Engineer: The target is a bacterial GNAT family N-acetyltransferase, or possibly one domain of it. The site spans strands, helices and loops, and we have a 90-residue minibinder for it.

Target sequence: MATSEFTVRLGDWGSLQQDAQFVRKAVFVEEQGIPAELEWDANDVNCLHAVAYSTTGEPVGTGRLLPDGHVGRMAVLASVRGNGVGAEILRKLMAQAKNRGDGIVMLNAQQSAEAFYQKEGFVRVGEIFEEAGIPHIAMQRNLL

Starting binder: SEEEDIEDERLLEEFLRKLAEGTLTKEEAKKLAEIIKELRELHYKVFLYRMLGSLVELTERDKRRYERVMEIFKKYPKYAPLISDSYPYL

Backbone model:
């Protein structure tokens, strides 16, 4: 993307499904090679969703928040990574979690991304562990 | 049963290999999806155990299954996102 400008829209699955699935398909199916049949998840209908849009209206990033405060399905198109899209999606989801009365947001982070989440106010929970040979740390953010 | 767990894990490894080779059939992908759905539930239980500690019980069968599944994904780390929501690409 020639500019780092984007807007983030929050909504339910009914309003954002098509655009969230566009981003997930581009990232998980096309880039990572995951079969399209494996991408769907029954939890989507119960989540708050976020989609980031470029200045031309293209969906470029997405994420979701489960009712229990777990952030997941974070994806950003390769062309716009490192430009703050993921951070703004995360901030919008956390702000809405706070507004709806959640006390905490939680996620697993790859250890290489821990500093990113620390800047967003997340703290470690427990010890480093490996998943698929990659060091991870569970993290949470208090939404006081 | 744990015997059924191990059979599904053998299928998981076979299907991940076929996925990596580009030879996974549509019917095999449907079977893989069912296994992945169950493993997502296991993974989330492990996640909650890490977050909440003694408030979540994780059986020894669950721990052994998680360990075996993670060893399989170690061979196919590209596909670990099928059961994990870690965020390396933001």
């Amino acid at each position: 993307m020639a500019t780092s400008e984007f807007t983030v829209r929050l909504g339910d699955w009914g309003s954002l499904q098509q655009d969230a699935q566009f981003v997930r398909k581009a990232v998980f199916v096309e880039e990572q090679g995951i079969p399209a049949e494996l991408e769907w998840d029954a939890n989507d209908v119960n989540c708050l969703h976020a989609v980031a849009y470029s200045t031309t209206g293209e969906p470029v990033g997405t994420g979701r928040l489960l009712p229990d405060g777990h952030v997941g399905r974070m994806a950003v198109l390769a062309s716009v990574r490192g430009n703050g899209v993921g951070a703004e999606i995360l901030r919008k989801l956390m702000a809405q979690a706070k507004n709806r009365g959640d006390g905490i947001v939680m996620l697993n982070a790859q250890q290489s991304a821990e500093a990113f989440y620390q800047k967003e106010g997340f703290v470690r929970v427990g010890e480093i562990f490996e998943e698929a040979g990659i060091p991870h740390i569970a993290m949470q953010r208090n939404l006081l | 049963s744990e015997e059924e767990d191990i059979e599904d894990e053998r299928l998981l490894e076979e299907f991940l290999r076929k996925l990596a080779e580009g030879t996974l059939t549509k019917e095999e992908a449907k079977k893989l999806a069912e296994i992945i759905k169950e493993l997502r539930e296991l993974h989330y239980k492990v996640f909650l155990y890490r977050m909440l500690g003694s408030l979540v019980e994780l059986t020894e069968r669950d721990k052994r299954r998680y360990e075996r599944v993670m060893e399989i994904f170690k061979k196919y780390p590209k596909y670990a996102p099928l059961i994990s929501d870690s965020y390396p690409y933001l």

Analyst: Every structure here is computed, and every verdict on binding comes from a prediction about the interface, with nothing measured.

Engineer: Binder P88, in the tail loop, rests against target Q110. What does P88H do?

Analyst: It is expected to enhance affinity, and becomes the working design. The histidine contacts target M74, L107 and Y117 and hydrogen-bonds to Y117, while its backbone bonds to Q110. A ring with polar nitrogens probably suits this partly greasy, partly polar spot.

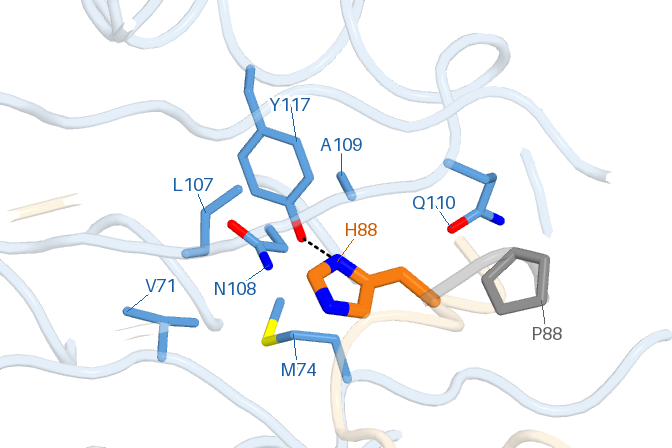
P88H with the old binder overlaid on the new pose: old side chain gray, new one orange, and target residues, including M74, L107, Q110 and Y117, blue. Throughout, dashed lines are the polar contacts of just the one model drawn; a bond that most other predictions lack is treated as absent in the text.

Engineer: Binder A33 grazes target L38, and binder Y79 grazes target Q32, G33 and I34. How about A33F with Y79V?

Analyst: Predicted affinity stays about level, so neither is kept. The phenylalanine settles on target L38 and the valine on I34, but these closer hydrophobic contacts bring no net benefit.

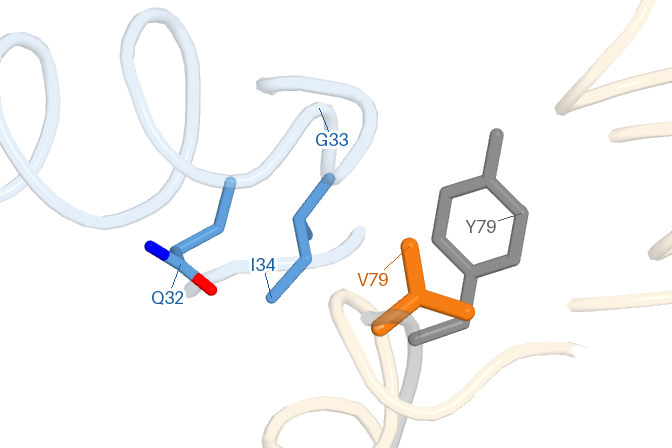
Y79V beside target Q32, G33 and I34.

Engineer: In helix 4, binder A80 only brushes target A132. What happens with A80F?

Analyst: The complex is predicted to be about as stable as before, and alanine stays. The ring lies on target E131 and A132, but binder S86 loses a backbone hydrogen bond with target Q110, which may offset the gain.

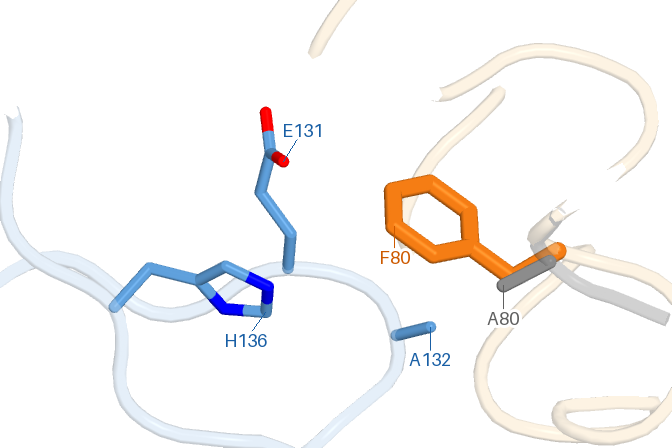
A80F with target E131, A132 and H136.

Engineer: Binder A29, in helix 2, scarcely reaches target E37 and L38. And A29R?

Analyst: That change is predicted to stabilize the complex and is carried forward. Arginine lies against target P35 and forms a salt bridge with E37. Its reach, its charge or both could be helping.

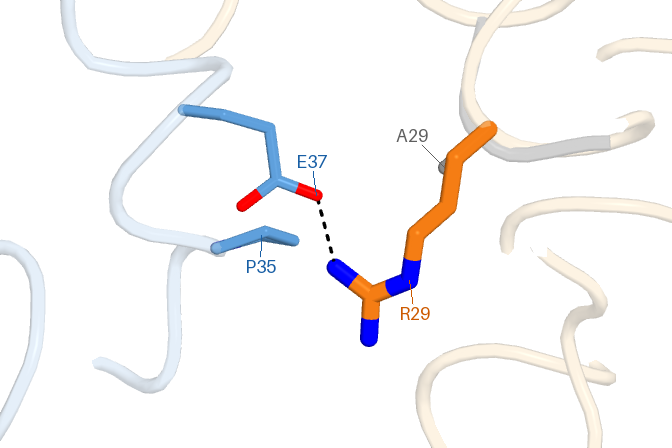
A29R near target P35 and E37.

Engineer: Binder L32 sits on target L38, while binder F73 skims target A132. What of L32K with F73L?

Analyst: The pair is expected to reduce affinity and is dropped. Lysine makes no steady contact, and the new leucine still only skims target A132. Losing the hydrophobic contact with target L38 is a plausible cause, though the changes aren't separated.

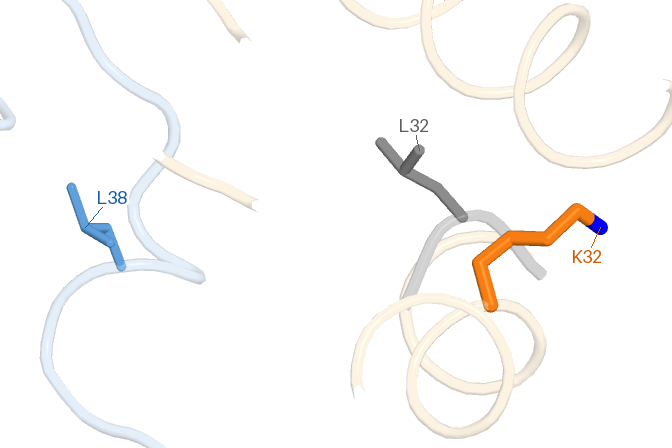
L32K next to target L38.

Engineer: Binder R29 touches target P35 and pairs with target E37. What does R29V give?

Analyst: Little difference in expected affinity, so arginine remains. Valine nestles against target E37 and L38 without a salt bridge. That suggests making more contact than alanine matters more here than charge does.

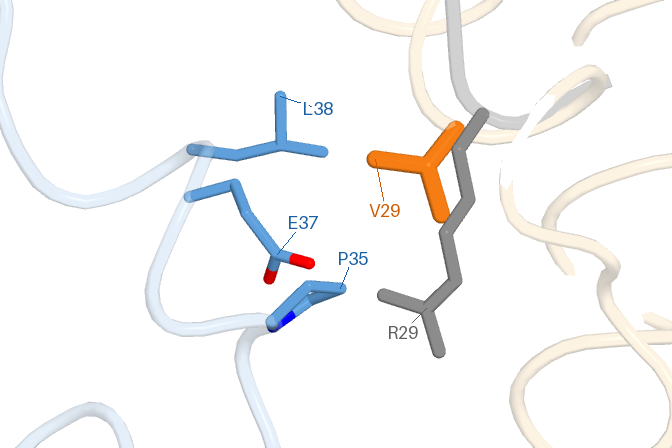
R29V among target P35, E37 and L38.

Engineer: Binder L58, in a loop, has no steady target contact, and A80 still brushes target A132. Suppose we combine L58I and A80F?

Analyst: Together they are predicted to stabilize the complex, and both enter the working design. The phenylalanine covers target E131 and A132, while isoleucine makes no steady contact. Binder R50 also regains a salt bridge to target E131 that vanished with A29R. Since A80F alone was neutral in an earlier design, neither change can take sole credit.

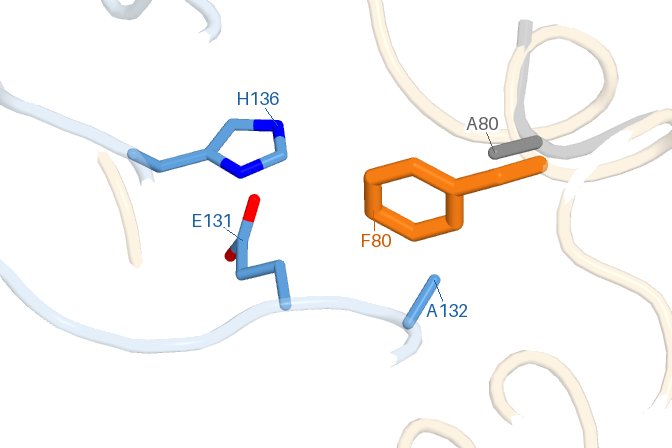
A80F against target E131, A132 and H136.

Engineer: In the tail, binder Y89 touches target V27, F28 and R81, hydrogen-bonds to Q32, and pairs its backbone with M74 and V76. How does Y89F fare?

Analyst: It is predicted to destabilize the complex, so tyrosine stays. The ring relocates to target M74, G86, F116 and Y117, and those hydrogen bonds disappear. The hydroxyl probably helps hold the tail in position.

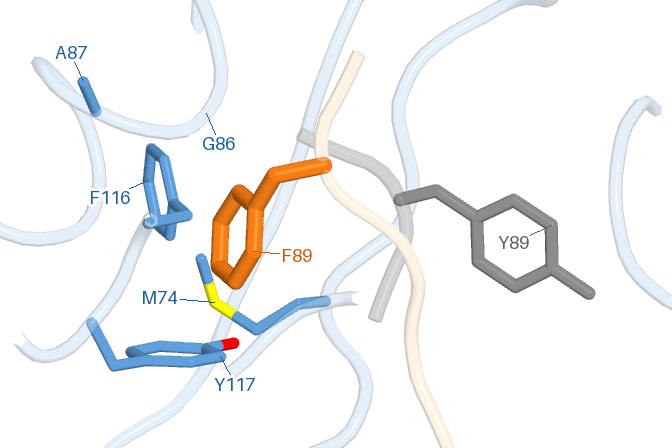
Y89F with target M74, G86, F116 and Y117, the old binder overlaid on the new pose.

Engineer: Binder R29 pairs with target E37. Binder L90 contacts target M74, F116 and Y117, with a backbone bond to G82. What about R29M plus L90F?

Analyst: This design is expected to reduce affinity and is set aside. Methionine touches target P35 and L38. Phenylalanine adds target V76 and G86 but loses the bond to G82. Because valine was tolerated at binder position 29, I suspect the bulkier tail residue, though it isn't isolated.

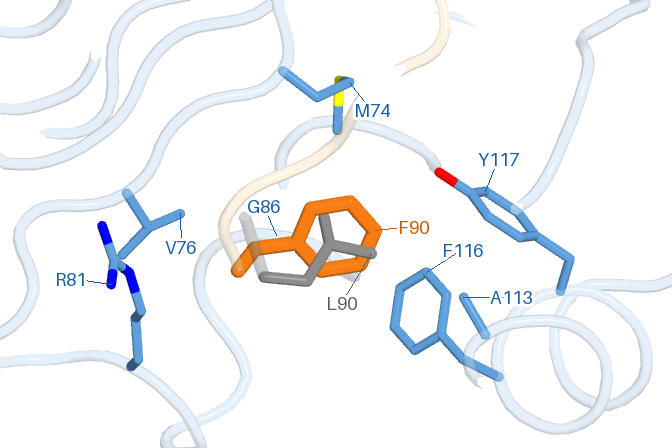
L90F amid target M74, V76, G86, F116 and Y117.

Engineer: Binder K37, in helix 2, has no lasting contact with the target. Does K37E matter?

Analyst: Modelled affinity is essentially unchanged, and lysine is retained. Glutamate finds no partner either, which is presumably why the charge reversal is tolerated.

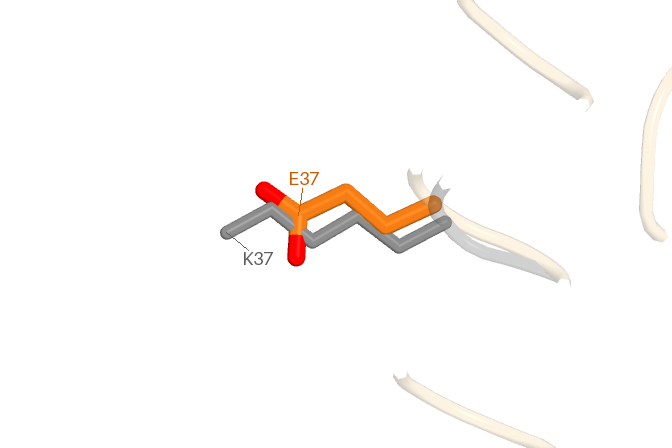
K37E, with no target residue close enough to draw.

Engineer: On the same helix, binder R50 leans on target F129 and forms a salt bridge with E131. And R50E?

Analyst: That is predicted to destabilize the complex severely, so arginine stays. Glutamate holds neither contact. The salt bridge has lapsed before in an improved design, so repulsion near target E130 and E131, along with lost packing, seems the fuller explanation.

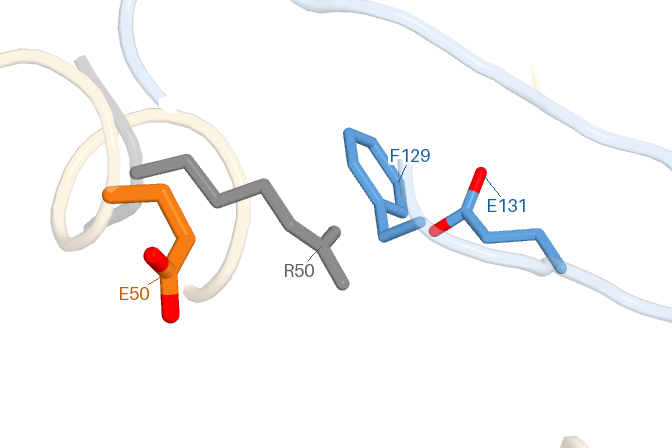
R50E beside target F129 and E131.

Engineer: In helix 4, binder P81 contacts target Q32 and I34, and binder L82 contacts target I34 and L38. What comes of P81S with L82F?

Analyst: They are expected to reduce affinity, and neither is adopted. Serine hardly reaches target I34. Phenylalanine spreads over target G33, I34, P35 and L38, while binder L32 loses L38. Either the lost proline contacts or crowding by the ring could be responsible.

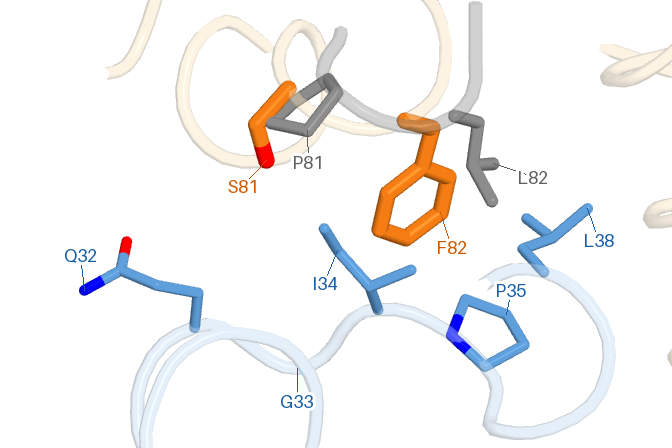
L82F and P81S along target Q32, G33, I34, P35 and L38.

Engineer: Binder S86 touches target N108 and A109, hydrogen-bonds to H136, and shares a backbone bond with Q110. What if S86D accompanies R50E, which replaces the arginine on target F129 and E131?

Analyst: The combination is expected to reduce affinity sharply and is discarded. Aspartate bonds instead to target H70 and the backbone of N108, glutamate touches target I128, and binder H43 loses target E131. R50E alone was already very costly, so the effect of S86D is unclear.

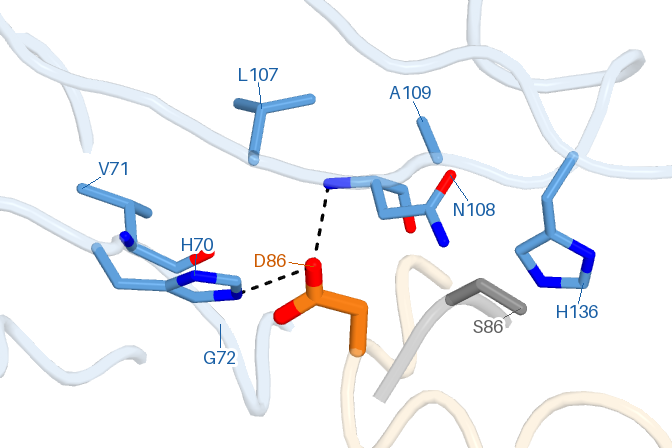
S86D with target H70, N108, A109 and H136.

Engineer: With binder F80 on target E131 and A132, and S86 bonded as before, how about F80L with S86V?

Analyst: These are predicted to destabilize the complex greatly, so the working design stands. Leucine keeps only target E131. Valine touches target N108, A109 and H136 but makes neither of serine's hydrogen bonds. That spot may need a small polar residue, although the lost ring could contribute.

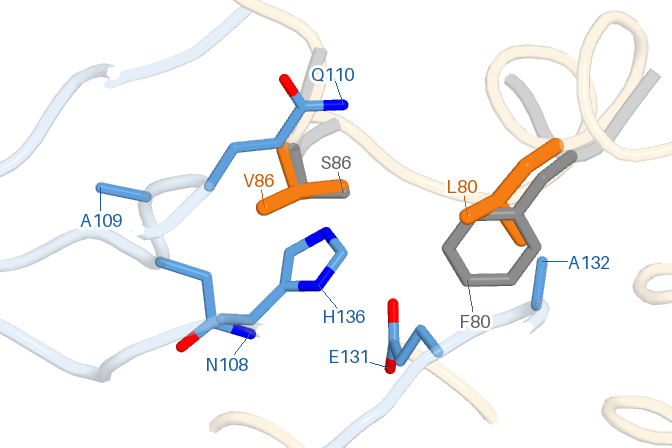
S86V and F80L near target N108, A109, Q110, E131, A132 and H136.

Engineer: Back to binder Y89, with its hydrogen bonds and its ring against target V27, F28 and R81. What does Y89N do?

Analyst: A large reduction in affinity is expected, and tyrosine is kept. Asparagine retains only the contact with target R81. Taken with Y89F, this suggests the position needs both the ring's bulk and the hydroxyl at its tip.

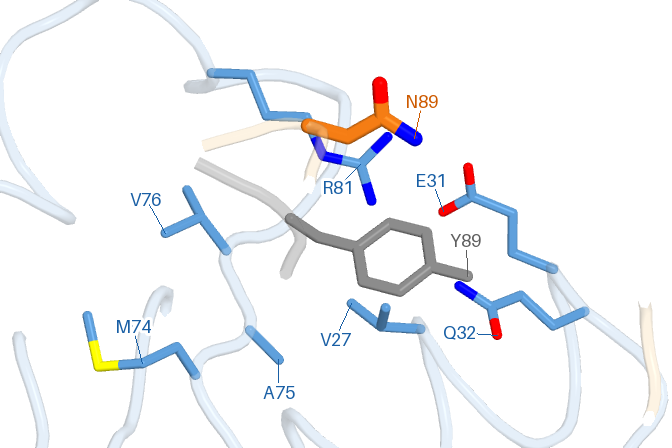
Y89N among target V27, Q32, M74, V76 and R81.

Engineer: Binder D85 forms salt bridges with target R64 and R73, bonds to the backbone of R73, and touches H70 and G72. And D85Y?

Analyst: The change is predicted to destabilize the complex and isn't taken up. Tyrosine contacts target N43 and L66 instead, hydrogen-bonding to N43. That seems a poor trade for a negative charge beside two arginines.

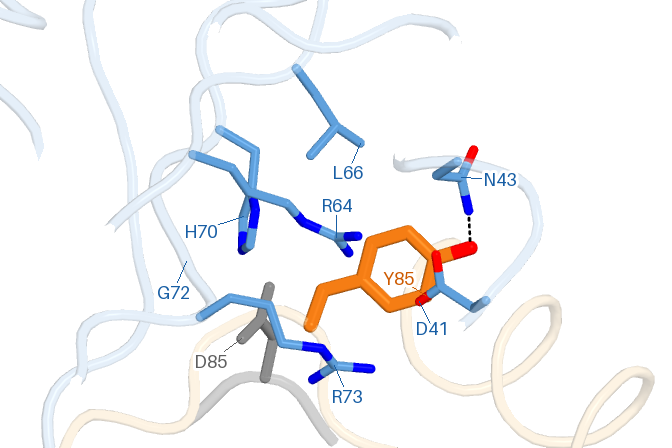
D85Y with target N43, R64, L66, H70 and R73.

Engineer: Binder L52, in helix 2, makes no steady contact with the target. What follows from L52F?

Analyst: It is expected to enhance affinity, and joins the working design. Phenylalanine reaches I104 and M106 on a target strand, probably extending the hydrophobic patch that binder F47 and M51 already form there.

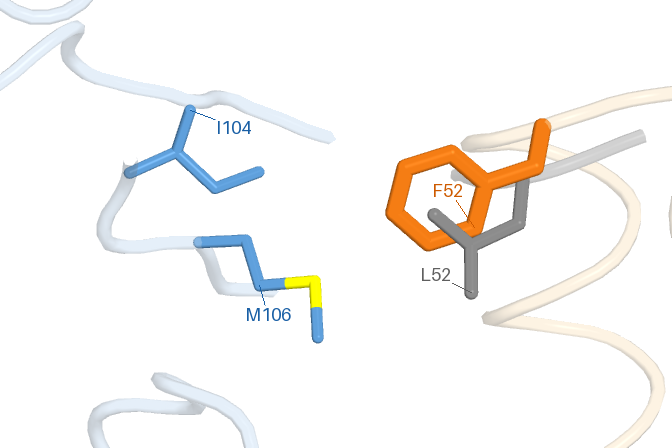
L52F beside target I104 and M106.

Engineer: Binder R29 still rests on target E37 and forms its salt bridge. What about R29K?

Analyst: Predicted stability hardly moves, so arginine stays. Lysine keeps the salt bridge and also touches target L38, consistent with a position that accepts several side chains larger than alanine.

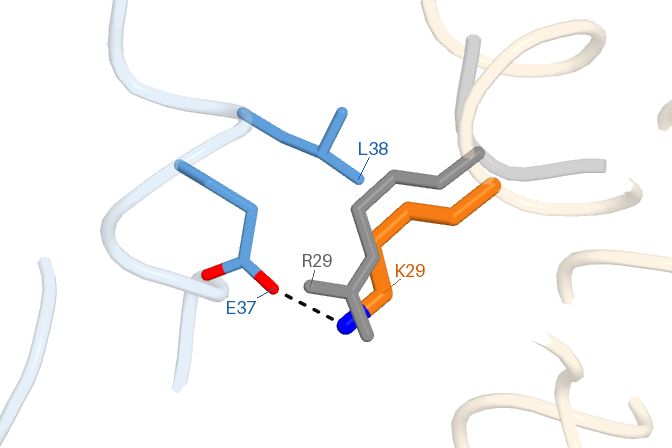
R29K next to target E37 and L38.

Engineer: Which design comes out best overall?

Analyst: The one carrying P88H, A29R, L58I, A80F and L52F. Together these are expected to enhance affinity greatly over the start, and the interface is predicted with confidence.

Final binder: SEEEDIEDERLLEEFLRKLAEGTLTKEERKKLAEIIKELRELHYKVFLYRMFGSLVEITERDKRRYERVMEIFKKYPKYFPLISDSYHYL

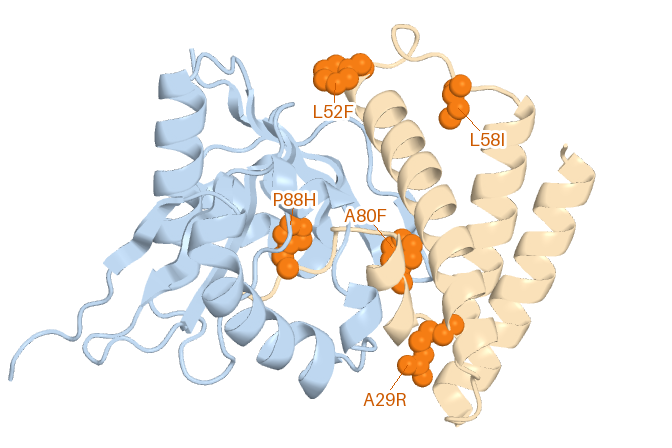
The whole final complex, target pale blue and binder pale orange, with side chains that differ from the start as orange spheres.

Engineer: So what does this target want from a binder?

Analyst: The predictions favor a closely fitted tail. On the binder, that means acidic D85 facing target R64 and R73, H88 hydrogen-bonding to target Y117, and Y89 with both ring and hydroxyl. Small polar S86 and aliphatic L90 also look preferable, though that evidence comes from paired changes.

On the binder's helices, they favor hydrophobic F47, M51 and F52 around target M106, and positive R50 near target F129 and E131. Binder L32 and L82 cover target L38, and F80 lies on target E131 and A132, though their separate contributions are less certain. Binder position 29 does about equally well with arginine, lysine or valine.

They argue against an acid at binder position 50, against removing the charge at 85, and against tail changes that give up hydrogen bonds, even when the replacement finds new surface to touch.